The starting design was a 126-residue nanobody modelled against a bacterial DUF433 domain-containing protein. Every structure and binding effect described here was computed, not measured.

Target sequence: MTSIVRIVHSDPDILGGTPVFVGTRVPIRTLLDYLETGDSLNVFLEHFPSVSREQAIAVTVISL

Starting nanobody, numbered sequentially along the chain: QVQLQESGGGLVQAGGSLRLSCAASERISRGLAMGWFRQGPGKEREFAAAINWFDGSTYYADSVKGRFTISRDNDKNTVYLQMNSLKPDDTAVYYCAAGPLVDDDSGLEESLVIYWGQGTQVTVSS

Predicted starting complex, target first:
């Protein structure tokens, strides 16, 4: 199981410290918003190609 | 592919009003917001206003609060920007944008915008 430290990163210089996928500027909340409002993981990954499928799946496992 | 089309720009005297529209060619993901950036002559593009597509919450830059009002019509996939009490400093190209909200206070983040319009010129004369 991938730990949250390896998936999520907070840095004051990145979007004011908003939790993002490691190595990106994409908020992890954005994935959750897509899924909660009825969009698929595939749509999210198409819109935010800097996020890998493995990262997105890992967030869904530890968050949901 | 979603396309955004702005309309309503033009020339107006200081103190006047304009209403911008931005129509999306198809439904926007409900996890996104729609809104506006603007770029004045010799300036960086800056956030102006946004509305959360799902719940209708609105966000404004300090420079436009109280003068600009953003609204939406979900049935038409359209957002509107009502601009009142216009000043010469409001002269800019206004770009419609769609993307995620970063947090409750920040509105749209330019680097995360997924869809951009072509821009519409607003010119405010003294």
């Amino acid at each position: 199981m991938t730990s949250i430290v390896r998936i999520v990163h907070s840095d004051p210089d990145i979007l004011g410290g908003t939790p993002v996928f490691v190595g990106t500027r994409v908020p992890i909340r954005t994935l959750l918003d897509y899924l909660e409002t009825g969009d698929s993981l595939n749509v999210f990954l198409e819109h935010f190609p800097s996020v890998s499928r493995e990262q997105a799946i890992a967030v869904t496992v530890i968050s949901l | 592919q979603v396309q955004l089309q702005e309309s309503g720009g033009g020339l107006v005297q200081a103190g006047g009003s304009l209403r911008l529209s931005c129509a999306a060619s198809e439904r926007i993901s409900r996890g996104l917001a729609m809104g506006w950036f603007r770029q004045g002559p010799g300036k960086e593009r800056e956030f102006a206003a946004a509305i959360n597509w799902f719940d209708g919450s609105t966000y404004y830059a300090d420079s436009v609060k109280g003068r600009f009002t953003i609204s939406r019509d979900n049935d038409k996939n359209t957002v509107y920007l009502q601009m009142n009490s216009l000043k010469p400093d409001d002269t800019a190209v206004y770009y419609c944008a769609a993307g995620p909200l970063v947090d409750d206070d920040s509105g749209l983040e330019e680097s995360l915008v997924i869809y951009w319009g072509q821009g519409t010129q607003v010119t405010v004369s003294s």

The nanobody's CDR1 lay along a target helix: Ser29 and Leu32 packed on the target's Tyr34, Ser29 also hydrogen-bonded to Asp39, and Arg30 and the Gly31 backbone met Thr37, as did Phe54 from CDR2. CDR3 covered the neighbouring helices and loops. Its Pro100 rested on the target's Thr30 and Phe48, Val102 on Leu15 and Thr18, and Leu112 on Arg25, Val26 and Pro27. The binder's Glu109 and Ser111 made polar contacts with Arg25, while its Ile114 packed on His47 and Phe48 and its Tyr115 hydrogen-bonded to His47.

## Step 1: L32F

In the L32F variant, predicted recognition of the target was poorer. The binder's Leu32 had packed on the target's Tyr34, whereas with phenylalanine the complex could not be modelled reliably. Both side chains are hydrophobic, so the larger, stiffer ring may simply have fitted less well. The starting design remained the parent sequence.

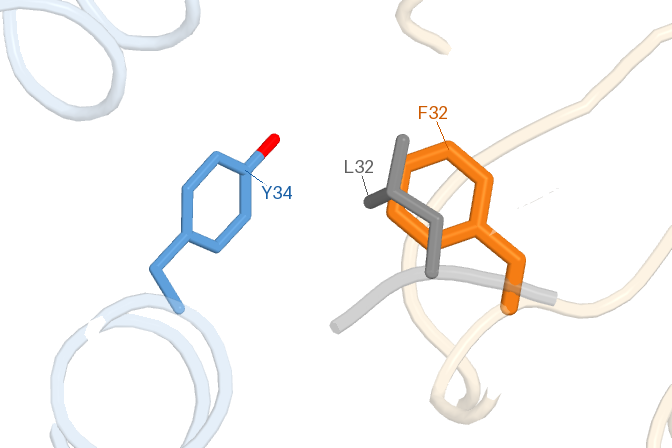
L32F beside the target's Tyr34, with the old side chain gray, the new one orange and target residues blue, as in all the close-ups. These views use one predicted model apiece and draw its polar contacts as dashes; the text counts only contacts that most of the models share.

## Step 2: D103N and I114L

D103N with I114L appeared beneficial to predicted binding, and both were carried forward. Leu114 packed on the target's His47 and Phe48, as isoleucine had. Asn103 brushed the target's Thr18, like the aspartate before it, and now Arg29 too, while the binder's Asp104 gained a salt bridge to Arg29. That bridge may have helped, but neither mutation could be credited alone.

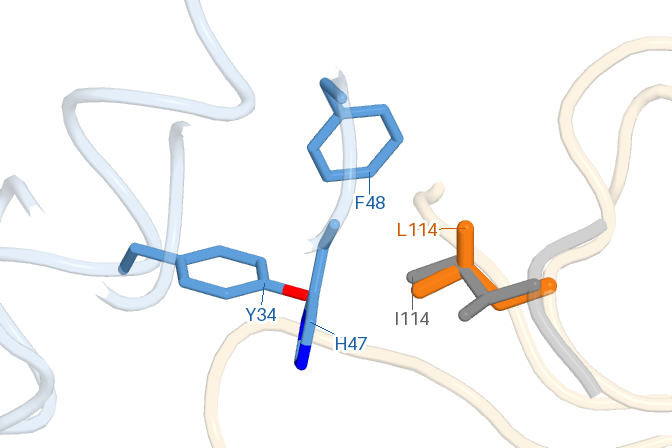
I114L with the target's Tyr34, His47 and Phe48.

## Step 3: L101Y and L114F

Introducing L101Y and L114F brought a steep decline in predicted binding, and both were dropped. Leu101 had only grazed the target's Arg29 and Thr30, while Leu114 had packed on His47 and Phe48. The variant had no dependable pose to inspect, though either new ring could have crowded the interface.

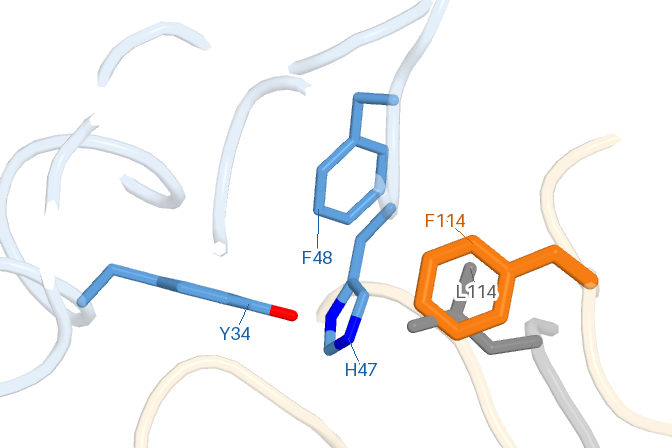
L114F with the target's Tyr34, His47 and Phe48.

## Step 4: E109K

Predicted affinity after E109K was greatly reduced, so the parent sequence stood. Glu109 had packed on the target's Leu15 and formed a salt bridge with Arg25; with lysine, no credible complex emerged. The reversal would put a positive charge beside arginine, probably turning attraction into repulsion.

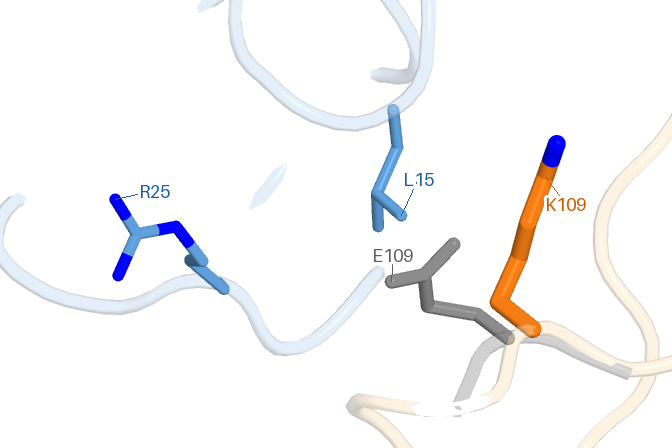
E109K with the target's Leu15 and Arg25.

## Step 5: L32F and E109D

In the variant with L32F and E109D, modelled recognition was poorer, and the pair was discarded. Asp109 kept glutamate's contacts with the target's Leu15 and Arg25, and the binder's Leu112 gained packing on Phe48. CDR1, however, loosened: Phe32 scarcely reached the target's Tyr34, Ser29 lost Tyr34 and Asp39, and Gly31 lost its hydrogen bond to Thr37. Together with step 1, this cast suspicion on L32F.

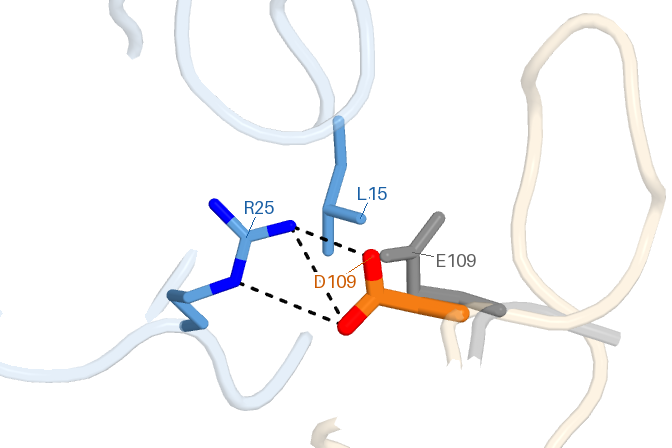
E109D with the target's Leu15 and Arg25.

## Step 6: G31A and W53S

G31A with W53S appeared beneficial to computed binding, and both joined the parent sequence. Gly31 had offered a backbone hydrogen bond to the target's Thr37, whereas Ala31 packed on Asp33 and Tyr34. Position 53 made no stable target contact as either residue, and the binder's Leu112 stopped packing on Arg25. The added methyl group was a plausible source of the gain, though W53S could have acted indirectly.

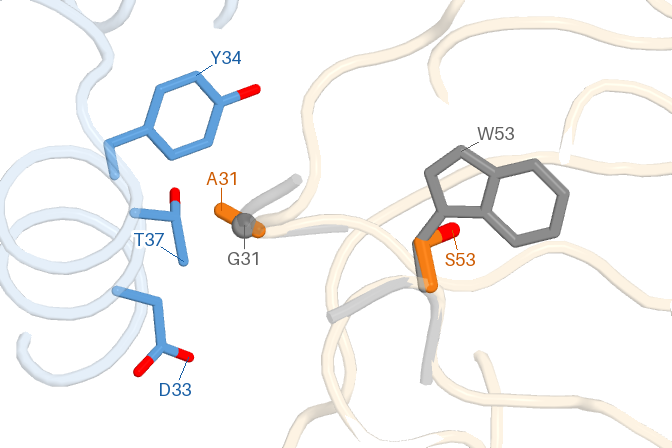
G31A and W53S, with the target's Asp33, Tyr34 and Thr37.

## Step 7: A31S

Introducing A31S gave a decline in predicted binding, so alanine stayed. Serine kept the packing on the target's Tyr34, gave up Asp33, and hydrogen-bonded to Thr37 and Asp39. New hydrogen bonds need not be a net gain, because polar groups must shed water to form them. A small nonpolar side chain seemed to suit this spot better.

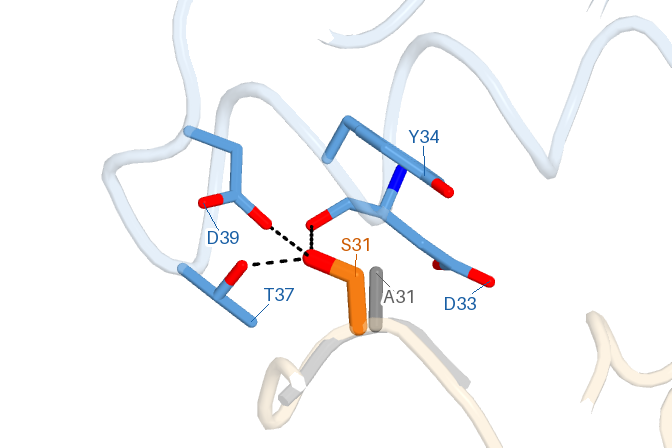
A31S with the target's Asp33, Tyr34, Thr37 and Asp39.

## Step 8: N103D and L114Q

Computed affinity after N103D and L114Q was sharply reduced, and neither was kept. Asp103 still grazed the target's Arg29 but no longer Thr18. Gln114 packed on His47 and Phe48 as leucine had, adding a hydrogen bond to the His47 backbone. Placing a polar amide against those rings may have been costly, but the simultaneous return to aspartate left the cause uncertain.

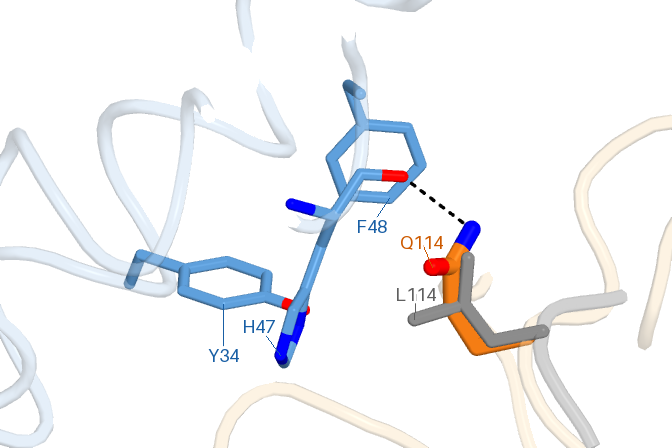
L114Q with the target's Tyr34, His47 and Phe48.

## Step 9: S29L

In the S29L variant, predicted recognition was better, and it became the parent sequence. The binder's Ser29 had by now retained only its hydrogen bond to the target's Asp39. Leucine exchanged this for packing on both Tyr34 and Asp39, suggesting that covering the tyrosine was worth more than the polar link.

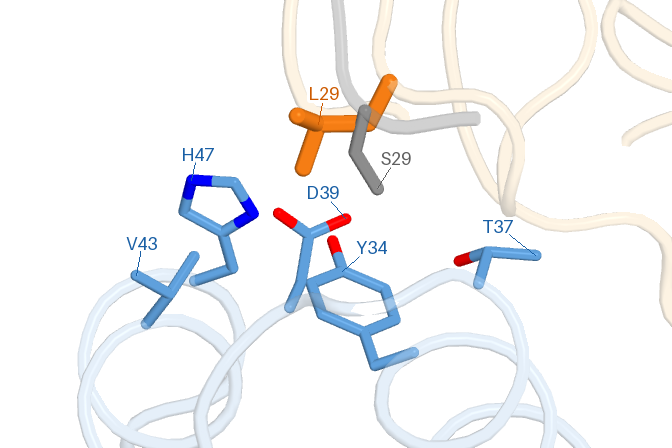
S29L with the target's Tyr34, Thr37, Asp39, Val43 and His47.

## Step 10: L29F and L101G

L29F with L101G appeared highly detrimental to predicted binding, and both were rejected. Leu29 had packed on the target's Tyr34 and Asp39, and Leu101 had lightly touched Arg29 and Thr30, but the variant could not be placed with confidence. Phenylalanine may have been too bulky, or glycine may have made CDR3 too flexible.

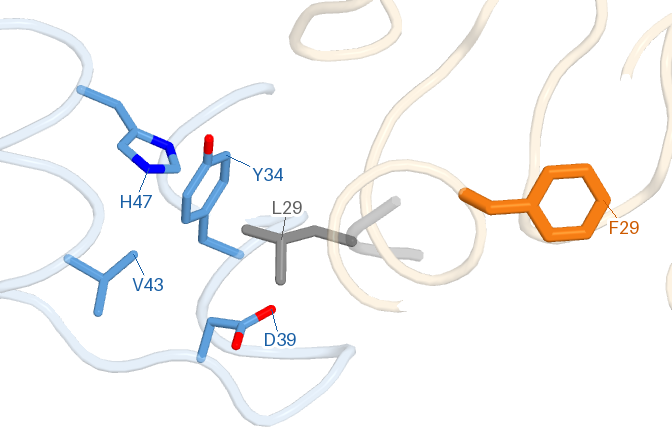
L29F laid onto the earlier design's pose, with the target's Tyr34, Asp39, Val43 and His47.

## Step 11: L112Y

Introducing L112Y produced a large decline in predicted binding, with no reliable pose, so leucine was retained. Leu112 had nestled against the target's Val26 and Pro27. Tyrosine is both larger and more polar, and either property could have been unwelcome on that nonpolar patch.

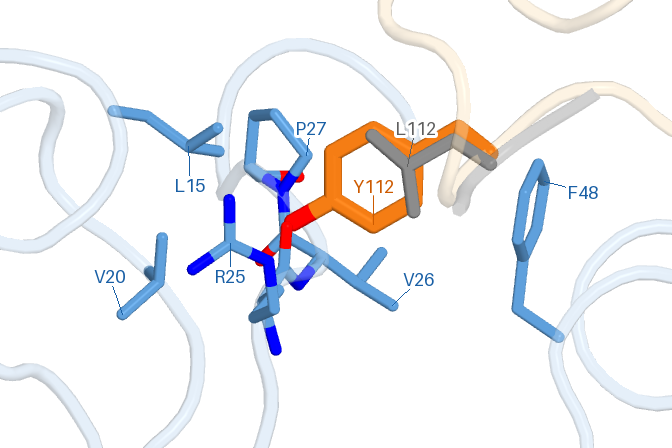
L112Y laid onto the earlier design's pose, with the target's Leu15, Val20, Arg25, Val26, Pro27 and Phe48.

## Step 12: F54Y

Predicted affinity after F54Y was essentially unchanged, and the parent sequence kept phenylalanine. Both rings packed on the target's Thr37. The added hydroxyl found no partner on the target, which may explain why it made so little difference.

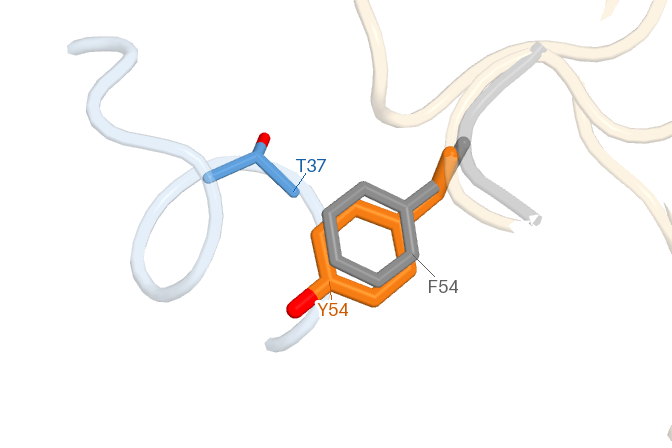
F54Y beside the target's Thr37.

## Step 13: L112E and Y115N

In the variant with L112E and Y115N, modelled recognition was much poorer, and neither mutation was adopted. Leu112 had packed on the target's Val26 and Pro27, while Tyr115 by now only skimmed His47. No trustworthy pose remained. Burying a carboxylate against nonpolar residues would be expensive, but losing the tyrosine could also have mattered.

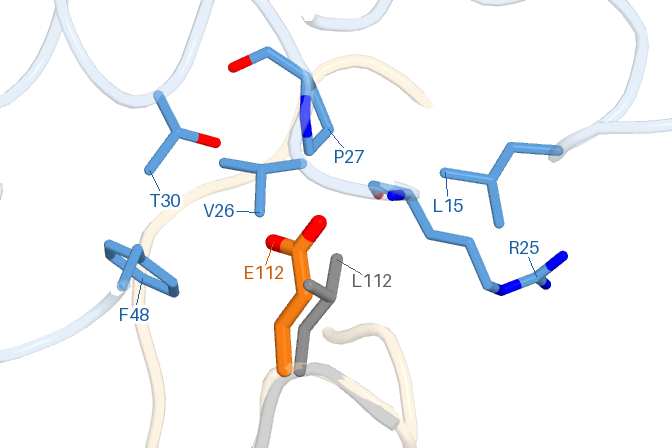
L112E laid onto the earlier design's pose, with the target's Leu15, Arg25, Val26, Pro27, Thr30 and Phe48.

## Step 14: L29I and A31N

L29I with A31N appeared strongly detrimental to computed binding, and the parent sequence was unchanged. Ile29 kept leucine's contact with the target's Tyr34 but lost Asp39. Asn31 retained alanine's packing and added contact with Thr37, hydrogen-bonding to it and to the Asp33 backbone.

Elsewhere, the binder's Arg30 came off the target's Thr37, Asn103 lost a hydrogen bond it had by then formed with Thr18, and Asp104 lost its salt bridge to Arg29. Either mutation might have shifted the whole nanobody, giving up distant contacts for local ones.

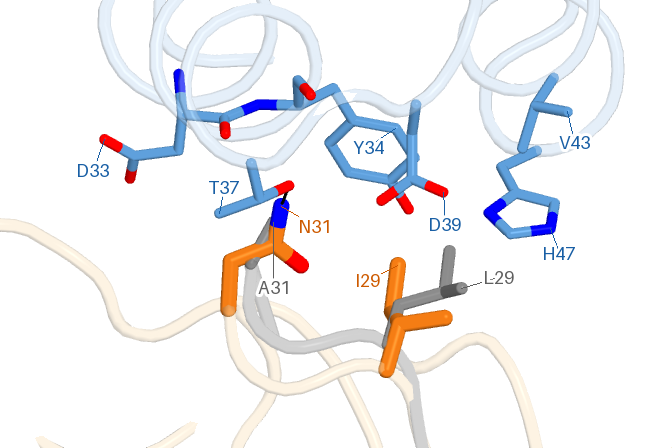
A31N and L29I, with the target's Asp33, Tyr34, Thr37, Asp39, Val43 and His47.

## Step 15: Y115A

Introducing Y115A caused a severe decline in predicted binding and left no convincing pose, so tyrosine stayed. Its faint contact with the target's His47 did not explain so large an effect. The ring may instead have supported the shape of CDR3, which would also make Y115N a suspect in step 13.

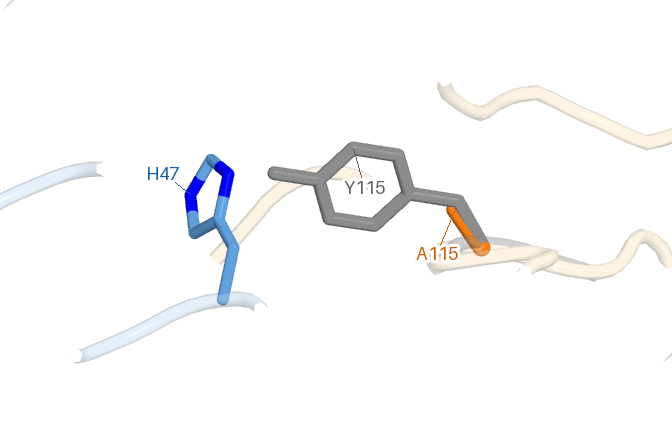
Y115A laid onto the earlier design's pose, beside the target's His47.

## Step 16: L29K and L101T

Expected affinity after L29K and L101T was reduced, and both were set aside. Lys29 formed a salt bridge with the target's Asp39 and reached His47, but abandoned Tyr34. Thr101 lost leucine's light contacts with the target's Arg29 and Thr30, and the binder's Asp104 lost its bridge to Arg29. Whichever mutation was responsible, the new charge pair did not make up the difference.

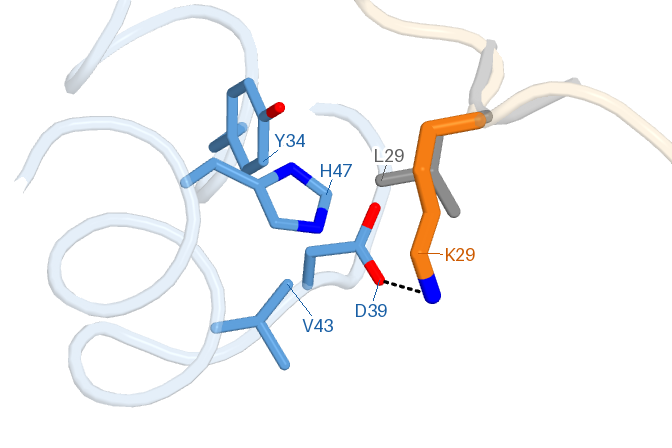
L29K with the target's Tyr34, Asp39, Val43 and His47.

## Step 17: F54N and Y115L

In the variant with F54N and Y115L, predicted recognition was far poorer, and both were discarded. Phe54 had packed on the target's Thr37 and Tyr115 had just reached His47; without those rings, the complex could not be modelled with any certainty. This fitted the earlier losses at position 115, although F54N may have contributed.

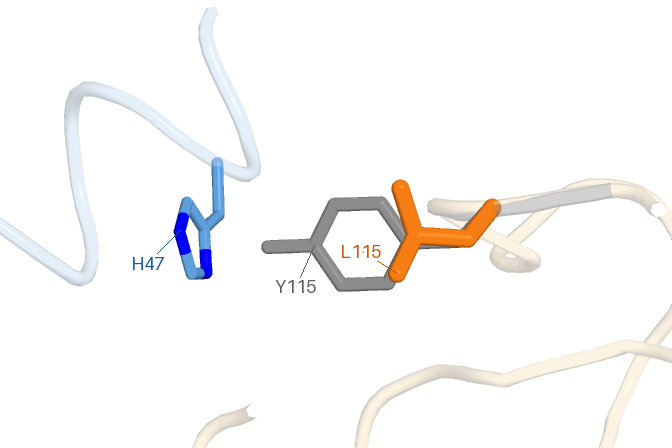
Y115L laid onto the earlier design's pose, beside the target's His47.

## Step 18: E109D

E109D appeared beneficial to predicted binding and was carried forward. Like glutamate, aspartate packed on the target's Leu15 and formed a salt bridge with Arg25, so the contacts did not explain the gain. A shorter side chain may have lost less freedom on forming the bridge. The result also strengthened the case against L32F in step 5, although the parent sequence had changed since then.

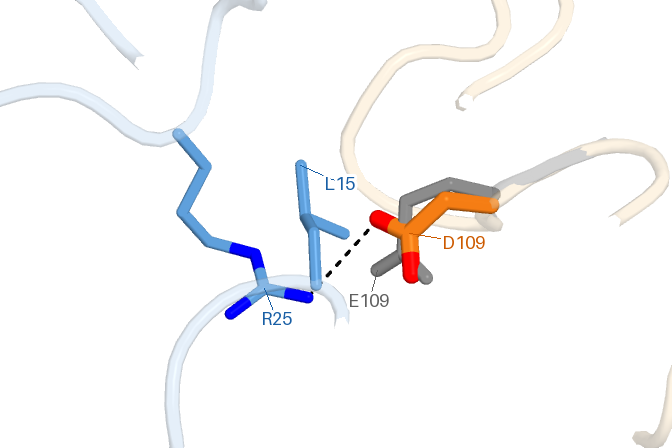
E109D with the target's Leu15 and Arg25.

## The resulting design

The best design overall carried S29L, G31A, W53S, D103N, E109D and I114L. It was predicted to bind far better than the starting nanobody, with a confidently modelled interface.

Final sequence: QVQLQESGGGLVQAGGSLRLSCAASERILRALAMGWFRQGPGKEREFAAAINSFDGSTYYADSVKGRFTISRDNDKNTVYLQMNSLKPDDTAVYYCAAGPLVNDDSGLDESLVLYWGQGTQVTVSS

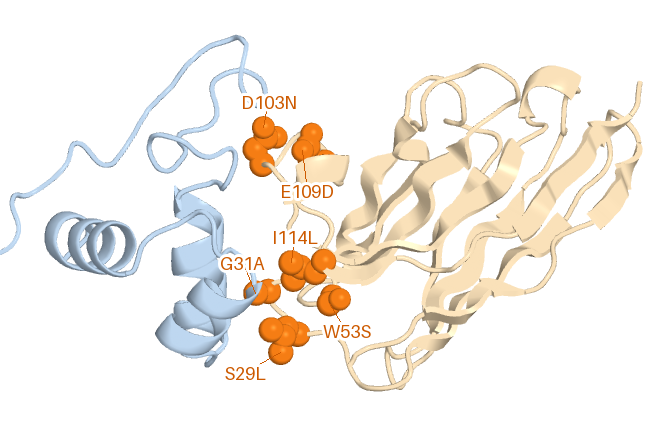
The whole final complex, with the target pale blue, the binder pale orange and side chains that differ from the start as orange spheres.

## What this target wants from a binder

Around the target's Tyr34, the predictions favored nonpolar side chains of the right size: leucine at binder positions 29 and 32, and alanine at 31. Beside the target's Thr37, the binder's Arg30 supplied packing, and phenylalanine or tyrosine served about equally at position 54.

In CDR3, they favored leucine at 112 against the target's Val26 and Pro27, leucine at 114 against His47 and Phe48, and an acid at 109, preferably aspartate, facing Arg25. The binder's Asn103, Asp104 and Ser111 made polar links to the target's Thr18, Arg29 and Arg25, respectively. Its Pro100 and Val102 added packing, though alternatives went untested. Tyr115 seemed worth keeping despite its slight contact, as did Leu101, although that was only ever changed alongside another residue.

The predictions argued against a positive charge at binder position 109, phenylalanine at 32, tyrosine at 112, serine at 31 and removal of the ring at 115. Less certainly, since the evidence came from paired mutations, they disfavored aromatic or polar replacements for the leucines at 29 and 114, and a charge at 112. On this surface, extra hydrogen bonds were no dependable substitute for well-fitted nonpolar packing.